# Side-chain replacements in a minibinder against a DUF1499 protein

Target, a DUF1499 domain-containing protein from Comamonadaceae: MPVTTRLQSARTASTLALLVAGFAAHAVPAAPPVASPATDATRAALACKVTSNCVNSFGTSGLGPLRFEGTPTQAMEALRATLAKFPQAKIVKTDALSMEVVFTTFLGFRDLVDFRVDAEAQRIDYRSRSLVGKYDFGKNRSRMAEFSTQFEARRKR

Starting minibinder, 76 residues: LSEKIKEIMKIMKYFLKKYGLEKSKKSPDTIVEMYIDYLYKYMPDHPFVKMFKKMSDDEKADTKSDLKRMLRIILQ

Here is the predicted structure of the unmutated complex.
């Protein structure tokens, strides 16, 4: 009879923590560098007050920052090129390192995406949040997942 | 809000009242499916219904998310 191995719940699998711990043993400094995290300033600027209608690139499971190589100007151009694939998107504010974009849903609900470029870390952080209503029913998450897919598809060219 | 939102919202308010759903414990998913069935049965020629029938599954899912957002706004 096989012995049933008792495992903790799948929700607490902590697989992420186990993966990180495994690399220290190979050779002194053989492990690849971990990508730089979002700065405190970026985390403060792009925080979600509530998760029922807001996602971001550093606090939402299954989402991550957009990676780029090159200058901040090239990162901003990559954002514009990706946004061109989203007819529902309208850029409403642009600064040297940031962008605000309104996405209008089919029934006309507006969601706001904030982008921030970090040239030193070579990452773009974002927040997507609903401007109306307390619940987005997964829309902000699915938007940023699709946006990330299209952004990465551009880079492979 | 567009005029399209206002019309669909008005119809949804009537539907919720007619079927006693304003304080229902049913999930937003269930209520939205009931609303779509109501629209198919009683308003088959409405432009929204005609357009919704032609949507892909992904477009329908996005539209149902919007209808759930509308539902929560109505019920507060």
């Amino acid at each position: 009879m096989p012995v049933t191995t008792r495992l903790q719940s799948a929700r607490t699998a902590s697989t992420l923590a186990l993966l990180v711990a495994g690399f220290a043993a190979h050779a002194v400094p053989a492990a690849p560098p971990v990508a730089s995290p979002a700065t405190d300033a970026t985390r403060a600027a792009l925080a979600c007050k509530v998760t029922s209608n807001c996602v971001n690139s550093f606090g939402t499971s299954g989402l991550g920052p957009l990676r780029f190589e090159g200058t901040p100007t090239q990162a901003m151009e990559a954002l514009r090129a990706t946004l061109a694939k989203f007819p529902q998107a309208k850029i409403v504010k642009t600064d040297a390192l940031s962008m605000e974009v309104v996405f209008t849903t089919f029934l006309g609900f507006r969601d706001l995406v904030d982008f921030r470029v970090d040239a030193e870390a070579q990452r773009i952080d974002y927040r997507s949040r609903s401007l109306v209503g307390k619940y987005d029913f997964g829309k902000n998450r699915s938007r940023m997942a699709e946006f990330s897919t299209q952004f990465e598809a551009r880079r492979k060219r | 809000l567009s005029e399209k939102i206002k019309e669909i919202m008005k119809i949804m308010k009537y539907f919720l009242k007619k079927y006693g759903l304003e304080k229902s414990k049913k999930s937003p998913d269930t209520i939205v499916e009931m609303y779509i069935d109501y629209l198919y049965k009683y308003m088959p020629d409405h432009p929204f219904v005609k357009m919704f029938k032609k949507m892909s599954d992904d477009e329908k899912a996005d539209t149902k998310s919007d209808l759930k957002r509308m539902l929560r706004i109505i019920l507060q």

The site spans two stretches of the target. One presents T105, the hydrophobic F106, L107 and F109, and the acidic D111. The other runs from S130 through a loop carrying Y135, D136 and F137 to K139. The binder's fourth helix meets both, and its other helices add nonpolar contacts. All residues named with numbers above 100 belong to the target, and the rest to the binder.

Each step is compared with the reference, the best design so far. All structures are modeled, and the effects on binding are estimates that no experiment has tested.

## Step 1. What does M55E do in a binder loop?

Prediction: The design ranks worse. M55 rests against target F106, whereas glutamate hardly reaches it. A charged side chain is probably a poor partner for this aromatic ring.

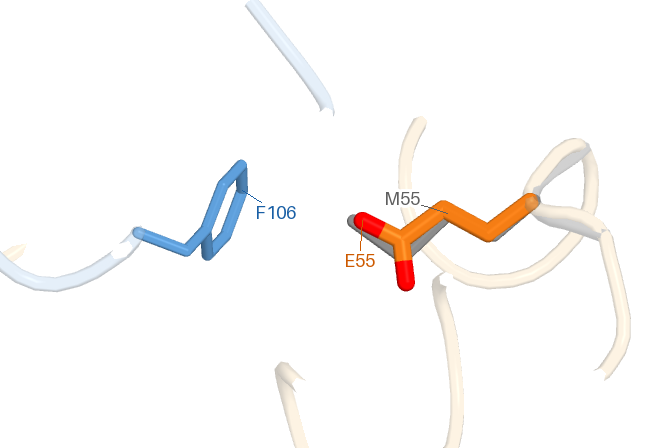
M55E beside target F106, with the old side chain in gray, the new one in orange and the target in blue. These views use one predicted model apiece and draw its polar contacts as dashes; the description keeps to bonds found in a majority of the models.

## Step 2. How do L67F and R69L fare together in helix 4?

Prediction: Affinity is expected to fall sharply. L67 touches target L107, while R69 forms a salt bridge with D111, hydrogen-bonds to S130 and lies against F109, D136 and F137. The variant has no reliable modeled placement. Leucine cannot supply arginine's polar bonds, but the bulkier F67 may also contribute.

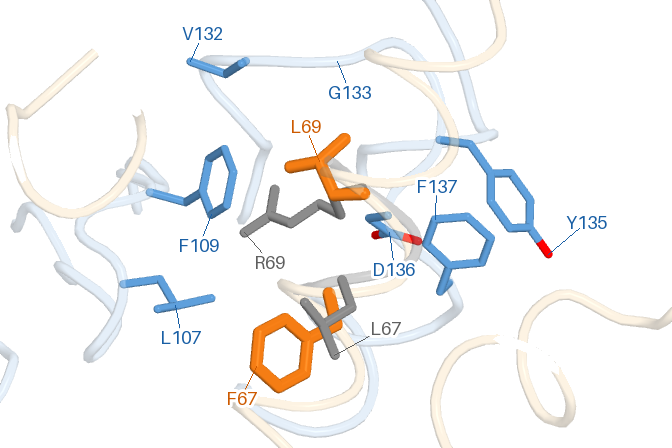
L67F and R69L with target L107, F109 and the loop around Y135.

## Step 3. What follows from D66N in helix 4?

Prediction: The variant ranks far worse. D66 hydrogen-bonds to target T105 and the backbone of F106 and L107, and touches L107 and F109. Asparagine swaps an acceptor oxygen for a donor group, which may upset these bonds, though the complex is too uncertain to show it.

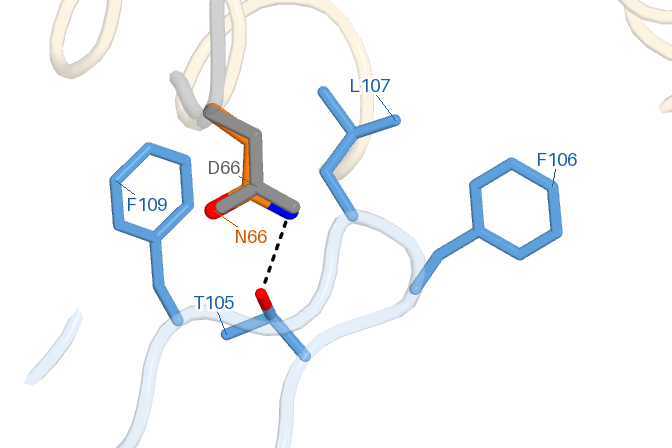
D66N among target T105, F106, L107 and F109.

## Step 4. And D66Q at the same position?

Prediction: The ranking is about the same, and the reference keeps D66. Glutamine preserves the hydrogen bonds to target T105 and the F106 and L107 backbone, so a negative charge appears dispensable. Its extra length may let it orient an amide as asparagine cannot.

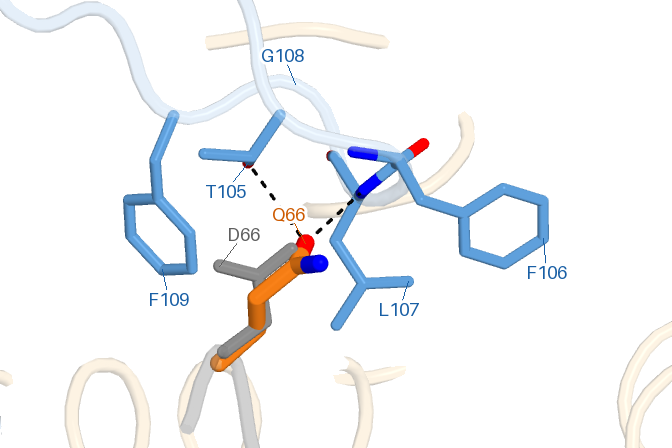
D66Q with target residues T105 through F109.

## Step 5. What happens with I5V and D66V?

Prediction: This pair is expected to reduce affinity greatly, and no dependable binding arrangement emerges. Valine shortens the helix 1 side chain that meets target L107 and G108, and at position 66 it offers no side-chain hydrogen bonds. The two effects cannot be separated here.

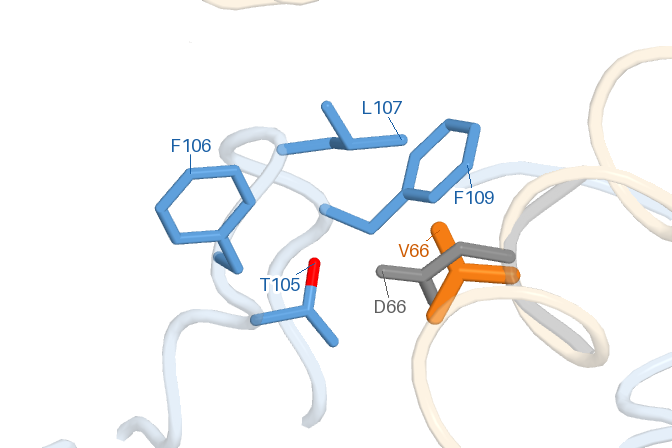
D66V beside target T105, F106, L107 and F109.

## Step 6. How does the binder respond to R69L and I73A?

Prediction: It ranks far worse, with its position on the target unresolved. Leucine cannot reproduce the bonds from R69 to target D111 and S130, and alanine removes most of the bulk that I73 sets against F109 and G133. Either loss could matter.

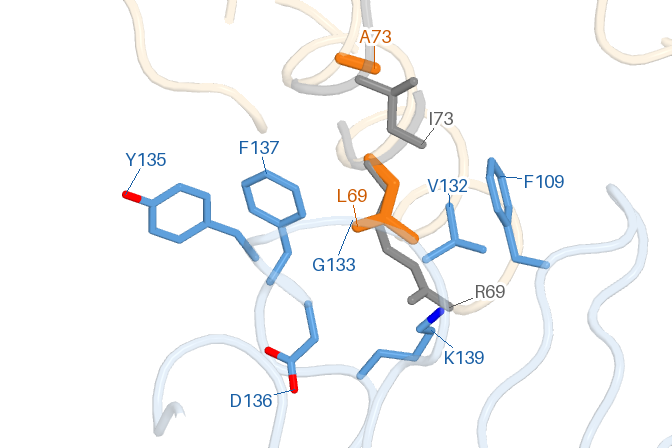
R69L and I73A with target F109, G133, D136 and F137.

## Step 7. What is the effect of M51F with D66A?

Prediction: Modeled affinity decreases steeply. M51 in helix 3 normally contacts target F106, but the new complex is too uncertain to tell whether phenylalanine fits. Losing the D66 hydrogen bonds is a plausible cause, although this pair does not isolate it.

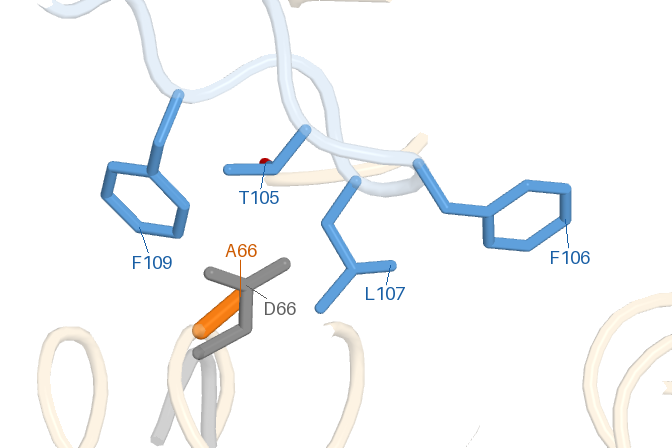
D66A near target T105, F106, L107 and F109.

## Step 8. Where do P28F and K68I leave the design?

Prediction: It ranks worse. Position 28 in helix 2 and position 68 in helix 4 both touch target F137 before and after, while binder R69 loses its contact with D136. The new hydrophobic side chains may shift the fit against this loop, but neither can be singled out.

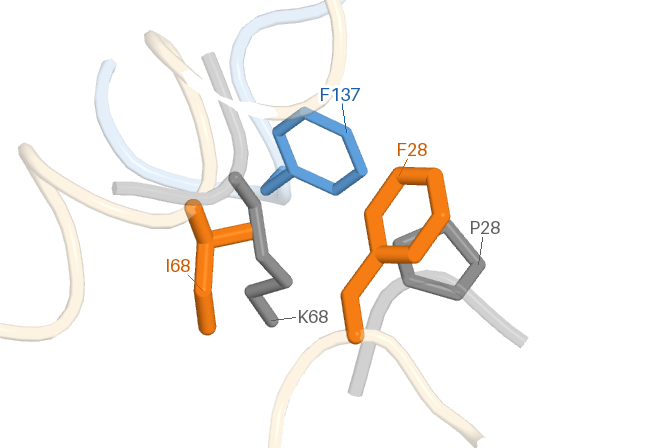
P28F and K68I around target F137.

## Step 9. What does D66Y bring?

Prediction: A large decrease in expected affinity, with no trustworthy model of the complex. Tyrosine is probably too bulky to hydrogen-bond with target T105 and the adjoining backbone as aspartate and glutamine do.

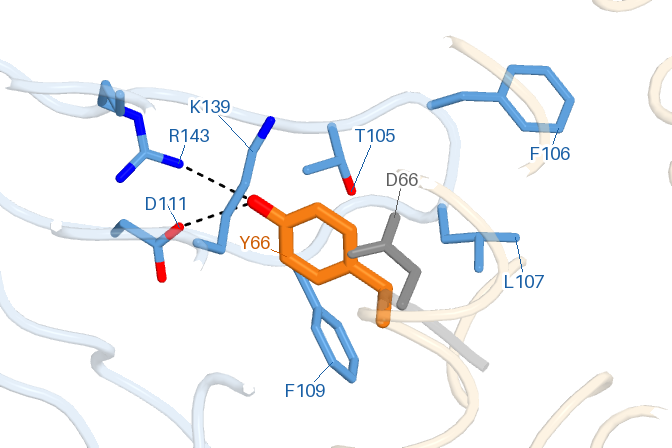
D66Y with target T105, F106, L107, F109, D111, K139 and R143.

## Step 10. How do T63S and R69N compare with the reference?

Prediction: They rank far worse and leave the binding mode uncertain. T63 in helix 4 only grazes target F106, so suspicion falls on R69N, which is neutral and probably too short to link D111 and S130. A contribution from T63S remains possible.

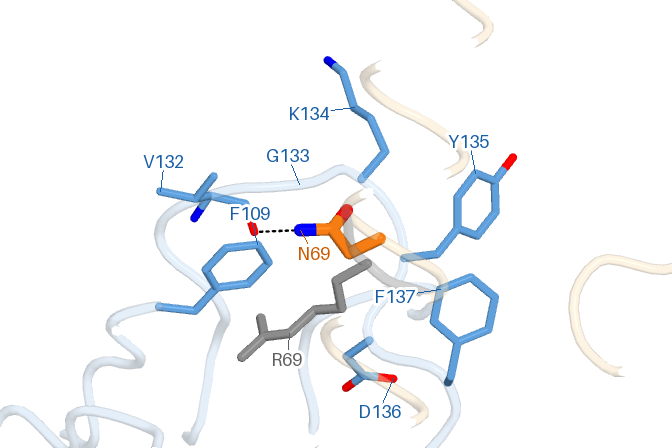
R69N beside target F109 and the loop from V132 to F137.

## Step 11. What changes with S65N in helix 4?

Prediction: Computed affinity increases greatly, and this design becomes the reference. Serine makes only glancing contact with target F137, whereas asparagine hydrogen-bonds to the backbone of D136. The longer polar side chain seems to span a gap and give the helix another anchor on this loop.

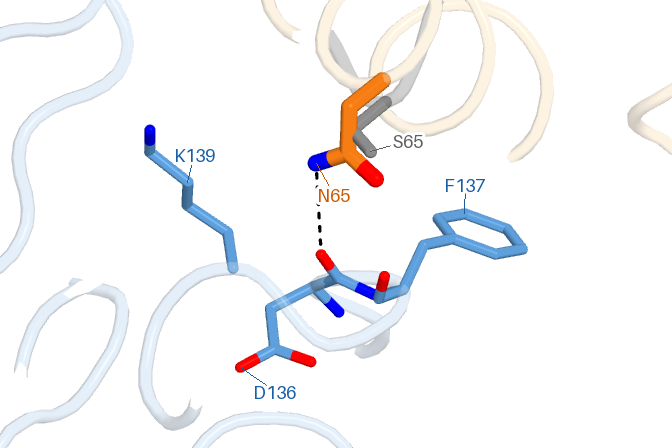
S65N with target D136, F137 and K139.

## Step 12. What does D66A do on its own?

Prediction: It ranks far worse than the reference carrying N65. Alanine still touches target L107 and F109, but the hydrogen bonds to T105 and the F106 and L107 backbone disappear. New contacts from binder T63 to L107, and from N65 and R69 to K139, do not compensate, suggesting that the polar bonds are this position's main contribution.

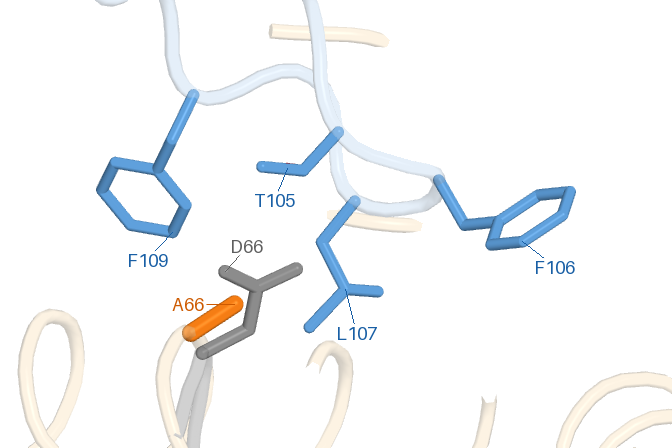
D66A against target T105, F106, L107 and F109.

## Step 13. How does M70V in helix 4 fare?

Prediction: It is expected to enhance affinity and joins N65 in the reference. Methionine merely brushes target L107 and F109. Valine settles against F109, and binder I8 gains contact with L107. The compact, branched side chain may let these nonpolar surfaces fit more closely.

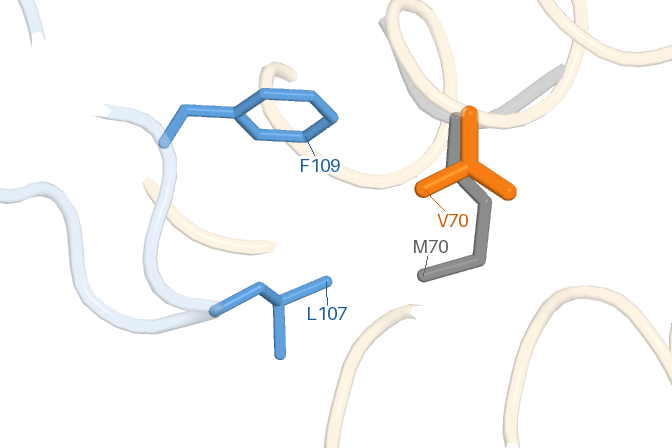
M70V beside target L107 and F109.

## Step 14. What results from R69W?

Prediction: The design ranks far worse and cannot be placed reliably on the target. Tryptophan offers a broad packing surface but no charge to pair with target D111. This single replacement suggests that bulk cannot stand in for arginine's charge, flexibility and hydrogen bonding.

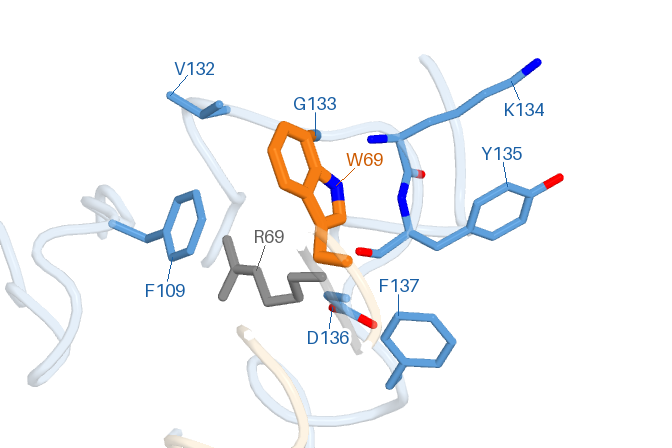
R69W with target F109 and residues V132 through F137.

## Step 15. What about K4L with I73L?

Prediction: Expected affinity is essentially unchanged, so the reference stays. In helix 1, L4 keeps lysine's contact with target L107 but loses its hydrogen bond to the F106 backbone. L73 stays against F109 and trades G133 for V132. The replacements may each be neutral, or they may cancel.

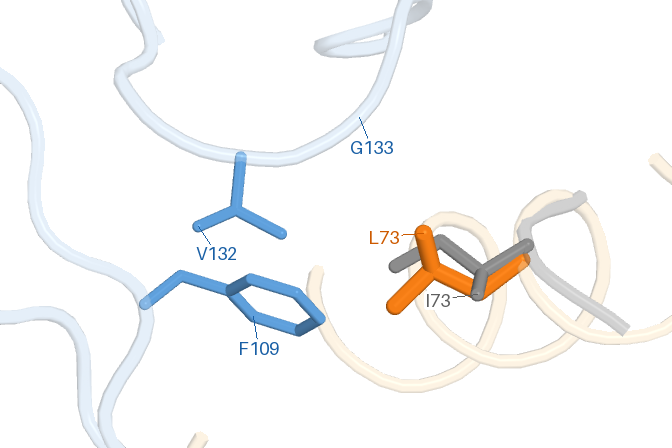
I73L near target F109, V132 and G133.

## Step 16. What do R72L and I73N do in helix 4?

Prediction: They are expected to reduce affinity strongly. L72 still lies against target Y135 and F137 but lacks the hydrogen bond that R72 makes to Y135 in the reference. The polar N73 scarcely meets F109, V132 or G133. Both the missing bond and the looser packing could contribute.

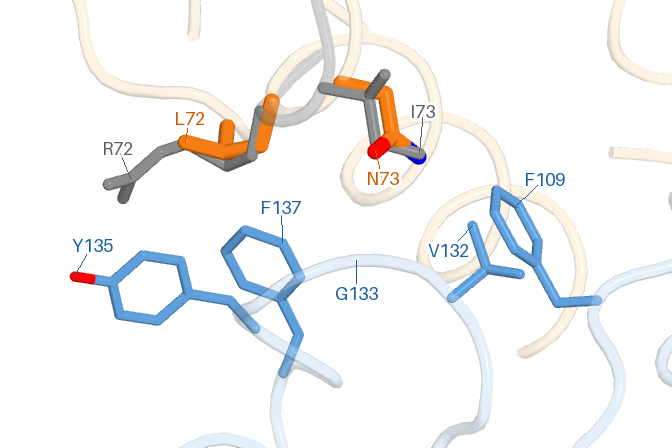
R72L and I73N with target F109, V132, G133, Y135 and F137.

## Step 17. How does I8Q combine with I73L?

Prediction: The pair ranks better, and both enter the reference. Q8 in helix 1 retains contact with target L107, L73 meets F109 and V132 in place of F109 and G133, and binder F48 gains contact with F106. Leucine may suit the nonpolar V132, but neither replacement is tried alone, and the contacts do not settle which helps.

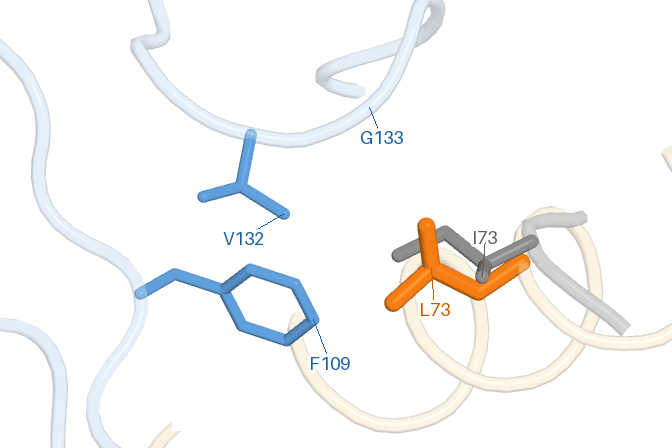
I73L against target F109, V132 and G133.

## What does this target want from a binder?

The best design carries I8Q, S65N, M70V and I73L, ranks far better than the start and has a confidently modeled interface.

Its sequence: LSEKIKEQMKIMKYFLKKYGLEKSKKSPDTIVEMYIDYLYKYMPDHPFVKMFKKMSDDEKADTKNDLKRVLRLILQ

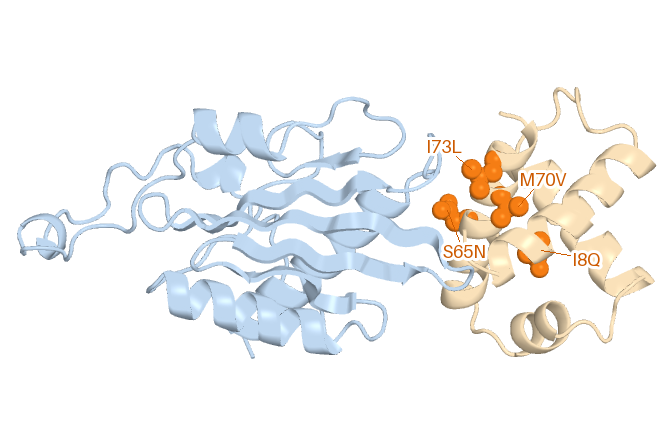
The final complex, with the target in pale blue, the binder in pale orange and the side chains from I8Q, S65N, M70V and I73L as orange spheres.

The predictions favor well-placed polar side chains on helix 4. Position 66 takes aspartate or glutamine to bond with target T105 and the F106 and L107 backbone. Arginine at 69 reaches D111 and S130, and asparagine at 65 adds a bond to the D136 backbone.

Around these anchors, they favor fitted nonpolar contacts: methionine at 55 on target F106, valine at 70 on F109, and leucine or isoleucine at 73, also on F109.

They argue against glutamate at 55, against alanine, asparagine or tyrosine at 66, and against giving up R69. The pairs I5V with D66V, P28F with K68I, and R72L with I73N also lower predicted affinity. Even on this aromatic site, shape and hydrogen-bond geometry appear to count for more than added hydrophobic bulk.